# A helical minibinder against glycine cleavage system H protein

Target, glycine cleavage system H protein from seed plants: MALRIWASSTASALKISCASKGHPSRCFSTVLDGLKYANSHEWVKHEGSMATIGITDHAQDHLGEVVLVELPEPGGSVSKGKGFGAVESVKATSDVNSPISGEIVEVNSKLTEAPGLVNSSPYEEGWMIKVKPSSPSELESLMAPKEYTKFCEEEDASH

Starting binder, 63 residues: DAAIEFAIRIIRMLRREIKYNERRFEFLESQGDYRGAYRVEQHLNPLFRLNRYFVIMLYRLQQ

Co-folded model of the target and the binder:
Amino acid sequence: MALRIWASSTASALKISCASKGHPSRCFSTVLDGLKYANSHEWVKHEGSMATIGITDHAQDHLGEVVLVELPEPGGSVSKGKGFGAVESVKATSDVNSPISGEIVEVNSKLTEAPGLVNSSPYEEGWMIKVKPSSPSELESLMAPKEYTKFCEEEDASH
Amino acid sequence: DAAIEFAIRIIRMLRREIKYNERRFEFLESQGDYRGAYRVEQHLNPLFRLNRYFVIMLYRLQQ
């Protein structure tokens, strides 16, 4: 558990920078309608039999400038709550966890050459993997946009 | 370019070693072997520092 605390402390340090702006205001970040969100700051866009996964605007803002994105190969699988990749930034290293279980059918190869797309376009060009969900009911346990917005506000306010 | 590729290879190697030792740490804790887990944690600390060093190097090389 100390190792998880080490990684969590890095993520917590990024949140602290938003809270230190000189008055009790929250950092602006974009939360899109039509997506589902994990409390580890991944988003899911479910379209038919496919789901696209990436990290949120809130997450990339707290990470800072991304220099390397590690992603899996297509044909493998992901499990809800398990790491499938990693983001290396100048401020921190963060695992990227899957919000759902399923088969990896596509990986965004543009992130190999242009990892900064995670910063500039987290919901569009910065997507990470596409998954064929094996248990679509898992989407029901994820946060809706307003729940995620409230989660981020409460998380930032408490630390 | 060759320096960038070298940095990426080192970061990947460090990440694999870190993940292996993180799983070993979790296993040892689950078995109640807290002294073994502590020794793994001591091995991990310099790996985290090296990883940070090479990530910053990669950032500078990309500028």

The site centres on target strands that place nonpolar Val67, Leu68 and Ala86 among acidic Glu70, Glu88 and Asp95. Target Glu65, the Ser89–Ala92 loop and the N-terminal segment border them. The binder meets this surface with two helices.

All structures and binding outcomes described here are predicted by computation, and none is measured. Each variant is built from and compared with the best design so far, called the parent. Substitutions always refer to the binder.

## The N-terminal edge and the binder's periphery

F25Y adds a hydroxyl to Phe25 of binder helix 1, which rests against target Met1 and Leu3. The variant's predicted grip on the target neither tightens nor loosens, and the parent is kept. The tyrosine lies against target Trp6 instead, apparently trading one peripheral contact for another.

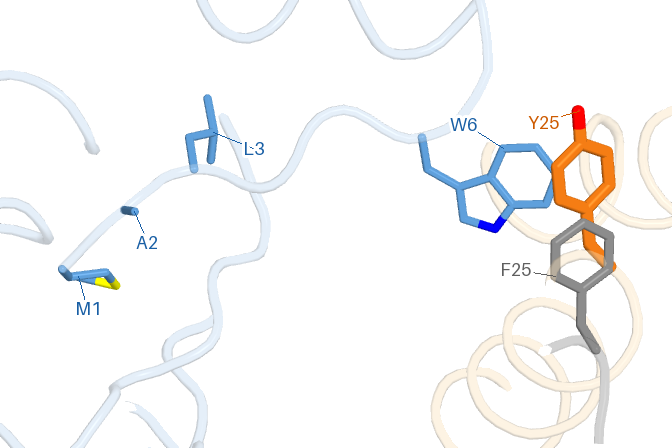
F25Y beside target Met1, Ala2, Leu3 and Trp6, with the old side chain gray, the new one orange and target residues blue. Throughout, dashed lines are the polar contacts of just the one model drawn; a bond that most other predictions lack is treated as absent in the text.

E26A/H43F/F48Y changes binder Glu26 and His43, which have no lasting target contact, and Phe48, which touches target Trp6. In the model, the set essentially leaves binding as it was, and it is not adopted. Binder Tyr48 still meets target Trp6 while the other two positions stay free, suggesting that either aromatic ring serves.

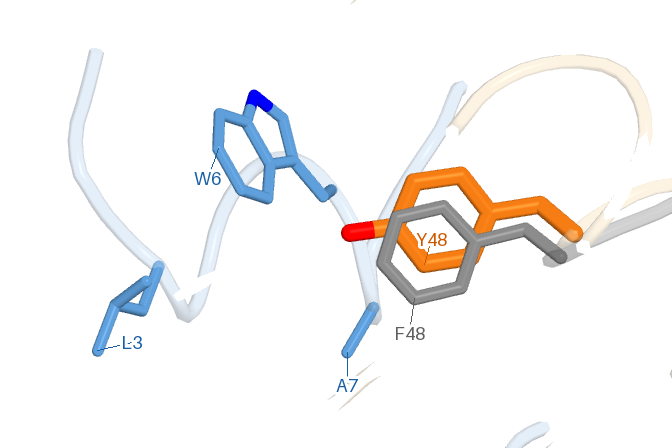
F48Y with target Leu3, Trp6 and Ala7.

R39I removes a charge from binder helix 2, where Arg39 has no regular partner on the target. Following R39I, the target is expected to be bound about as well as by the parent, which stays. The binder shifts position, but the isoleucine also remains unengaged.

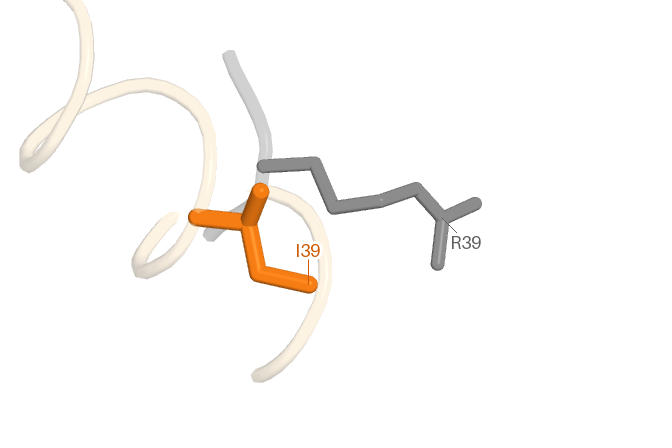
R39I, with no target residue near enough to draw.

F25W enlarges the ring that contacts target Met1 and Leu3. With F25W in place, the modelled binder appears to match the parent and does not replace it. The tryptophan leans on target Arg4, and binder Gln62 gains packing against target Val67, neither to any evident benefit.

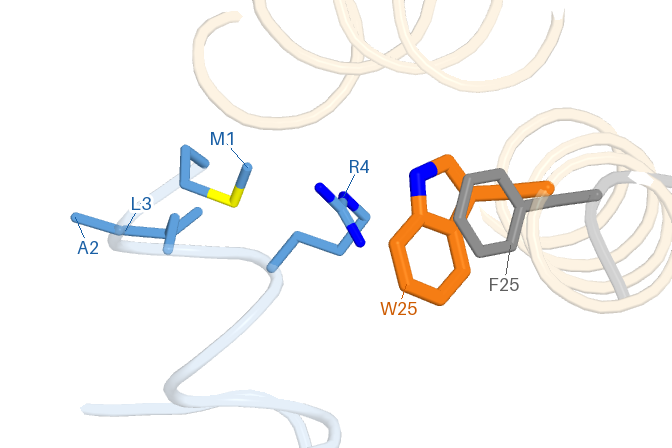
F25W with target Met1, Ala2, Leu3 and Arg4.

Q42M replaces binder Gln42, a helix 2 residue without a consistent target contact. In predicted binding, the variant is essentially unchanged, so the parent stands. The methionine finds no partner either, and a new contact between binder Phe25 and target Ala7 seems to add little.

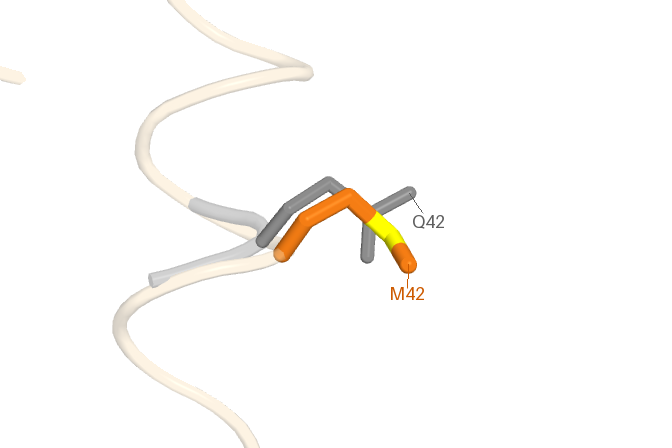
Q42M, with no target residue within drawing distance.

## The strand face and its margins

V55Q puts a longer, polar side chain at Val55 of binder helix 2, which sits against target Glu88. The computed grip loosens sharply, and the substitution is dropped. No reliable bound arrangement emerges, so the new contacts are unknown. A plausible cause is that glutamine is harder to fit and to strip of water than compact valine.

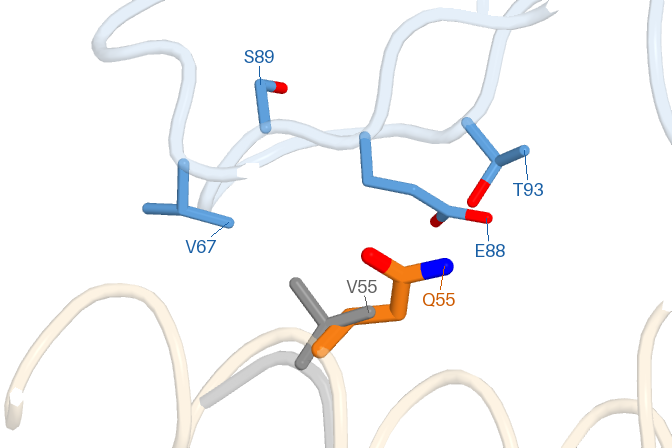
V55Q placed on the parent's pose, with target Val67, Glu88, Ser89 and Thr93.

F25Y/E26D/E41D alters the ring beside target Met1 and Leu3 and shortens two binder acids: Glu26, which is unengaged, and Glu41, which grazes target Ala2. The predicted effect is to leave binding much as it was, and the parent is retained. None of the new residues holds a contact, and binder Phe48 parts from target Trp6, which suggests that this edge contributes little.

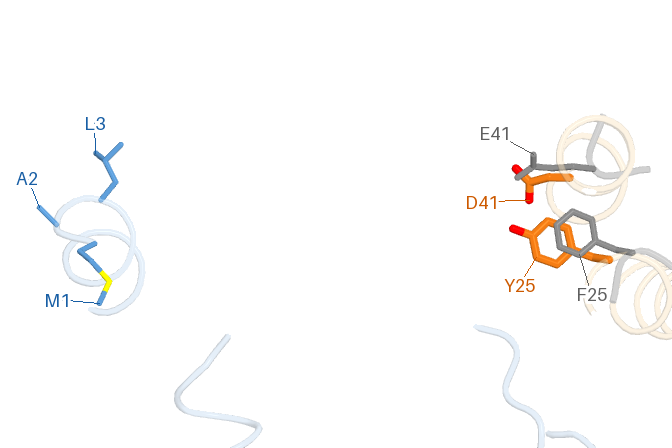
F25Y and E41D with target Met1, Ala2 and Leu3.

E41K/R52T/L58V falls entirely in binder helix 2. There Glu41 brushes target Ala2, Leu58 covers target Val67, and Arg52 hydrogen-bonds to the backbone of target Ser89 and Val90 while lying along Lys91. Following these substitutions, the target is predicted to be bound far worse than by the parent, which is kept. The variant cannot be placed with confidence. Shorter side chains at 52 and 58 may fall short of their partners, but the effects are not separable.

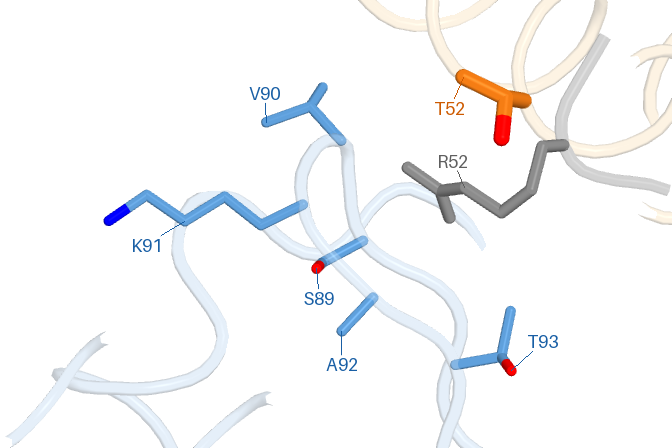
R52T with target Ser89, Val90, Lys91, Ala92 and Thr93.

R12A/K19R/L58K changes binder Arg12 and Lys19, salt-bridged to target Glu70 and Asp95 respectively, and Leu58 over target Val67. With these in place, the binder is predicted to underperform the parent by a wide margin and is discarded. Its placement is uncertain. Losing an ion pair and setting a charge against valine could each be costly.

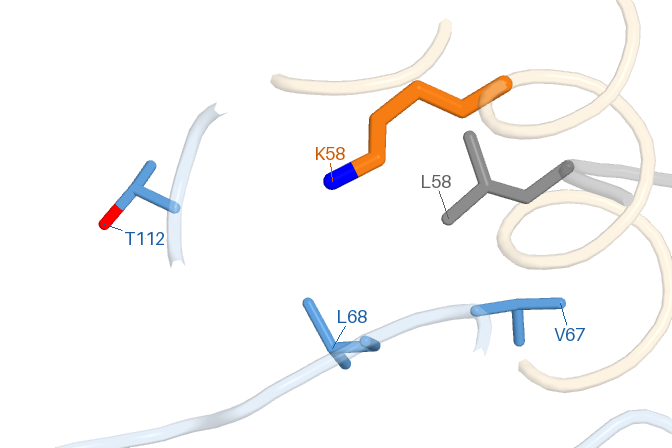
L58K with target Val67, Leu68 and Thr112.

R15M/E26V/E29A neutralizes three residues of binder helix 1. Arg15 lies on target Ala86 and pairs with target Asp95, Glu29 hydrogen-bonds to the backbone of target Met1, and Glu26 is free. Predicted binding is impaired, and the parent remains. No dependable complex is obtained. Loss of the arginine's salt bridge is a reasonable suspect, although it is not tested alone.

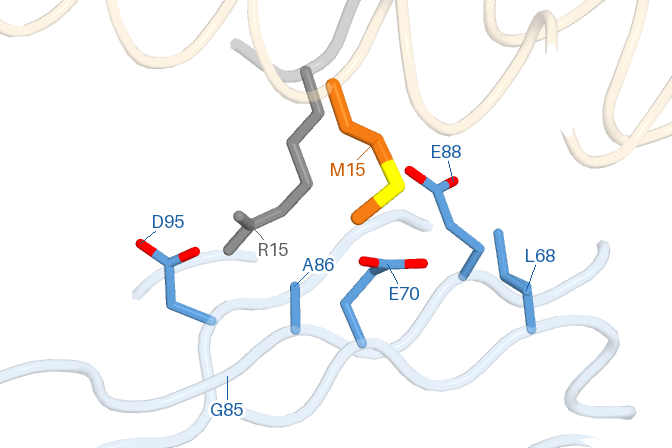
R15M with target Leu68, Glu70, Gly85, Ala86, Glu88 and Asp95.

R12H/E22M/V55R replaces the binder residues that contact target Glu70, Leu3 and Glu88, in that order. The modelled grip loosens greatly, and the variant is set aside. With no trustworthy structure, the explanation rests on chemistry: histidine is shorter than arginine and mostly neutral, and an arginine may be too large for the valine's place.

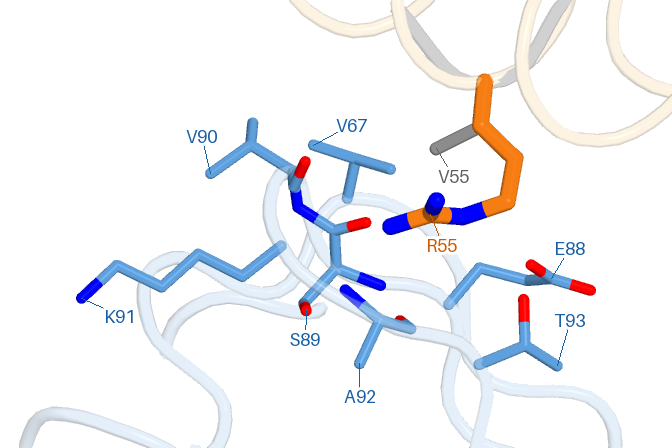
V55R overlaid on the parent's pose, with target Val67 and Glu88 through Thr93.

R12K/V55R/L58Y keeps a positive charge opposite target Glu70 and enlarges binder Val55 and Leu58, the neighbours of target Glu88 and Val67. Its computed effect is to reduce binding severely, so it is not carried forward. The bound geometry is unresolved. Crowding along helix 2 is a likely cause, though lysine may also be an imperfect stand-in for arginine.

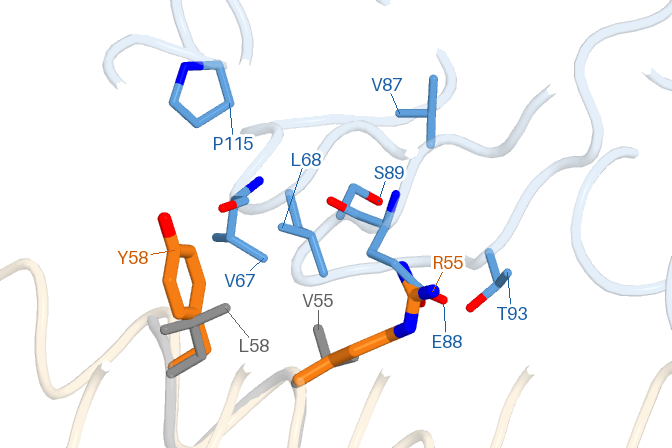
V55R and L58Y placed on the parent's pose, with target Val67, Leu68, Val87, Glu88, Ser89, Thr93 and Pro115.

R12D reverses the charge of binder Arg12, which lies against target Glu70 and forms a salt bridge with it. Following R12D, the target is expected to be bound much more weakly, and the parent is kept. No convincing pose is found, but this single substitution implicates position 12 directly, probably because attraction to the glutamate becomes repulsion.

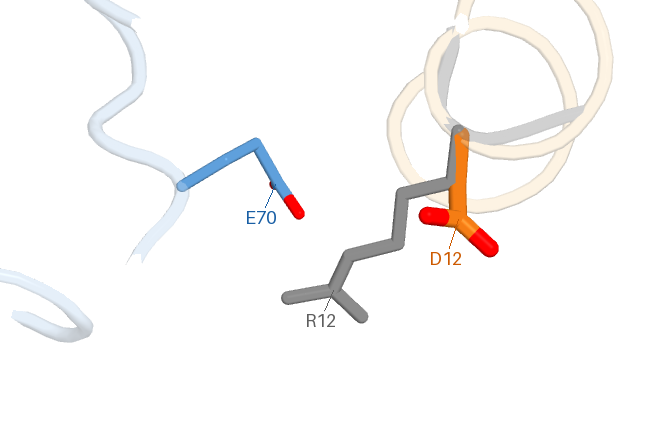
R12D overlaid on the parent's pose, with target Glu70.

E22I/N45W/V55T changes binder Glu22, against target Leu3; Asn45, in marginal contact with target Trp6; and Val55, against target Glu88. With this set in place, the modelled binder appears to underperform the parent and is not retained. Its contacts cannot be assigned. Threonine is about the size of valine, so any penalty there would probably reflect polarity, but the other substitutions could equally be responsible.

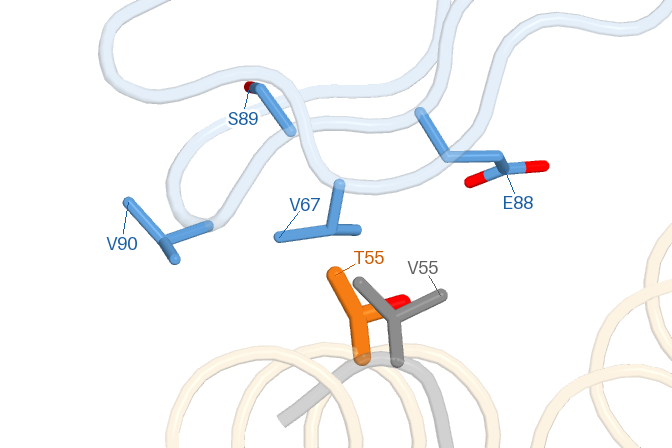
V55T with target Val67, Glu88, Ser89 and Val90.

## Around target Glu65, Val67 and Glu88

E22F/N51R/Y59R changes both binder helices. Glu22 touches target Leu3, Asn51 hydrogen-bonds to target Glu88 and Thr93, and Tyr59 hydrogen-bonds to target Glu65 while resting on it, Val67 and Val90. Predicted binding is greatly improved, and this variant becomes the parent.

In a shifted pose, binder Arg51 forms a salt bridge with target Glu88, hydrogen-bonds to the backbone of Ser89 and Val90, and lies across Ala92 and Thr93. Binder Arg59 pairs with target Glu65 and still touches Val67, while binder Phe22 meets target Ala11. Elsewhere in the binder, Arg15 gains a salt bridge to target Glu88, Val55 reaches target Val67, and Arg52 exchanges its hydrogen bond to target Ser89 for packing against Val90. Binder Ile11 and Arg12 lose packing against target Leu68 and Glu70, respectively. Better charge matching to an acidic surface is the likely reason for the gain, although no single substitution can be credited.

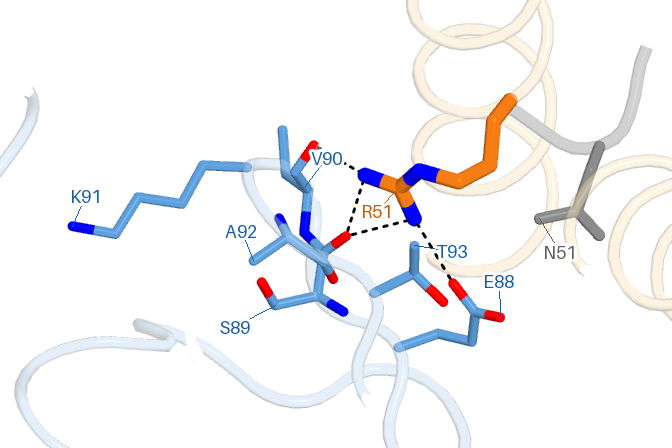
N51R with target Glu88, Ser89, Val90, Lys91, Ala92 and Thr93.

Q62R lengthens binder Gln62, which in the new parent only skims target Val67. The predicted grip tightens, and Q62R is carried into the parent. The pose adjusts, and the arginine hydrogen-bonds to the backbone of target Val67. Its reach seems to restore a bond that glutamine makes in the starting design.

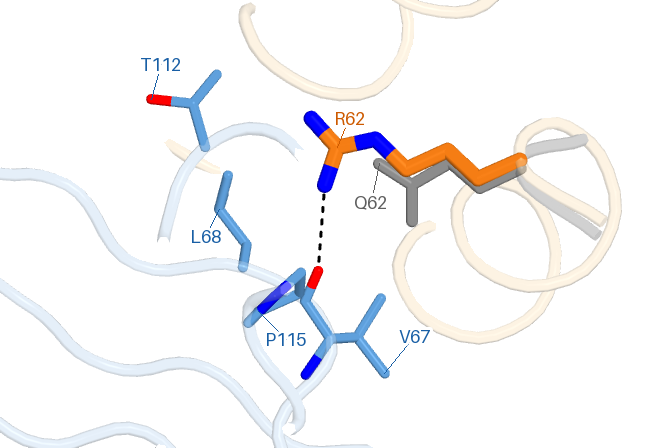
Q62R with target Val67, Leu68, Thr112 and Pro115.

I4M/F48A/R51H changes the binder's unengaged Ile4, its Phe48 against target Trp6, and its Arg51, which links target Glu88 to the adjoining loop. The modelled effect is to reduce binding, and the parent stands. Binder His51 hydrogen-bonds to target Glu88 and touches Trp6 but lacks the salt bridge and backbone bonds, and binder Met4 and Ala48 hold no contacts. As the binder shifts, its Arg15 swaps target Asp95 for Glu70, and its Arg52 and Val55 lose some packing on the loop. Weaker anchoring at position 51 is a plausible cause, though the missing ring may contribute.

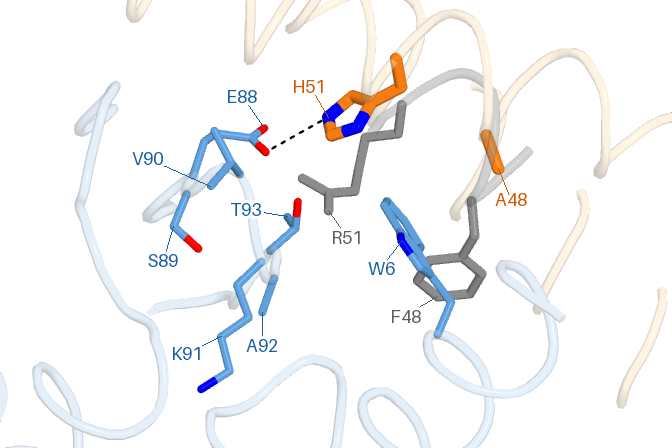
R51H and F48A with target Trp6 and Glu88 through Thr93.

V55R on its own replaces a binder valine now surrounded by target Val67, Ser89 and Val90. Following V55R, the target is predicted to be bound far worse than by the parent, which is retained. No credible complex results. Even with target Glu88 nearby, this position apparently cannot house a long, charged side chain.

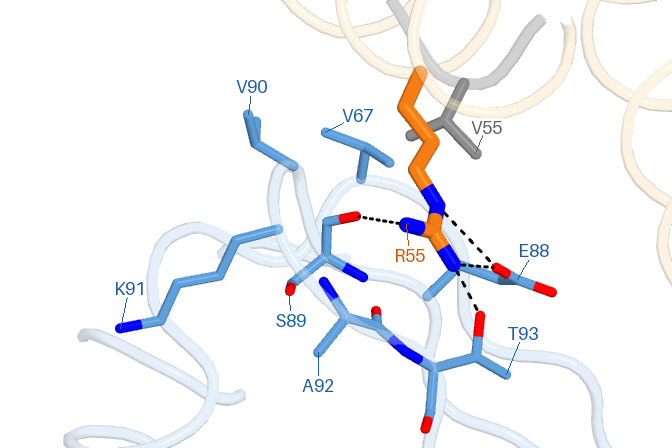
V55R with target Val67 and Glu88 through Thr93.

I8M/R15Y/R59E replaces binder Ile8, on target Leu68; Arg15, which bridges target Glu88 and Asp95 and hydrogen-bonds to Thr93 and the Ser94 backbone; and Arg59, paired with target Glu65. With these in place, the binder is computed to fall far short of the parent and is dropped. Its position on the target is undetermined. Removing the salt bridges at 15 and facing target Glu65 with another acid probably both hurt, but neither is isolated.

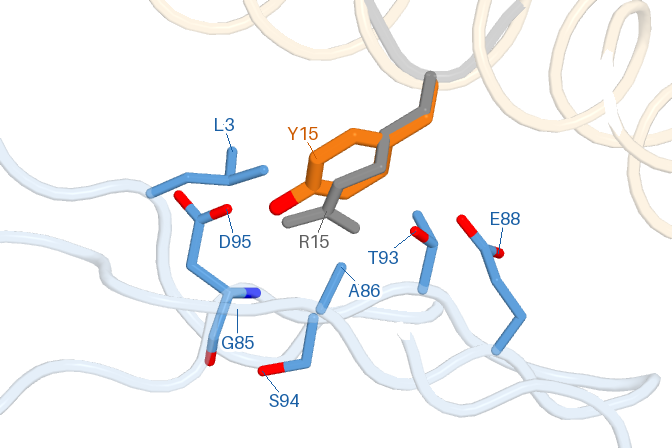
R15Y placed on the parent's pose, with target Leu3, Gly85, Ala86, Glu88, Thr93, Ser94 and Asp95.

## The interface as a whole

The best design carries E22F/N51R/Y59R/Q62R. It is predicted to bind far better than the starting design, through a confidently modelled interface.

Final binder: DAAIEFAIRIIRMLRREIKYNFRRFEFLESQGDYRGAYRVEQHLNPLFRLRRYFVIMLRRLRQ

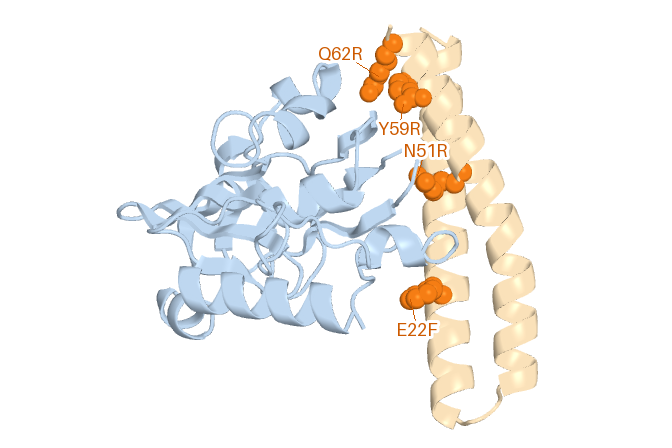
The final complex, with the target pale blue, the binder pale orange and the E22F/N51R/Y59R/Q62R side chains as orange spheres.

The predictions favor long, positive side chains opposite the target's acids: binder Arg12 at Glu70, Arg15 at Glu88 and Asp95, Lys19 at Asp95, Arg51 at Glu88, and Arg59 at Glu65. Arginine also suits exposed target backbone, which binder Arg51 engages at Ser89 and Val90 and binder Arg62 at Val67. Of these positions, only 12 and 62 are tested singly, so the others rest on contacts and combined substitutions.

Among these charges, the favored design keeps nonpolar packing, with binder Ile8 and Leu58 on target Leu68, binder Val55 and Leu58 on target Val67, and binder Ile56 on target Val90. Position 55 appears to need a compact, nonpolar residue. Binder Phe22 and Phe48 both end up against target Trp6, but aromatic exchanges at 25 and 48, like substitutions away from the interface, bring no predicted gain.

The predictions argue against putting acids opposite the target's acids, removing the binder's salt-bridging arginines, and placing long polar or charged residues at position 55. Less certainly, they also disfavor replacing binder Arg52 or Leu58. Added positive charge is favored where it has both room and a partner.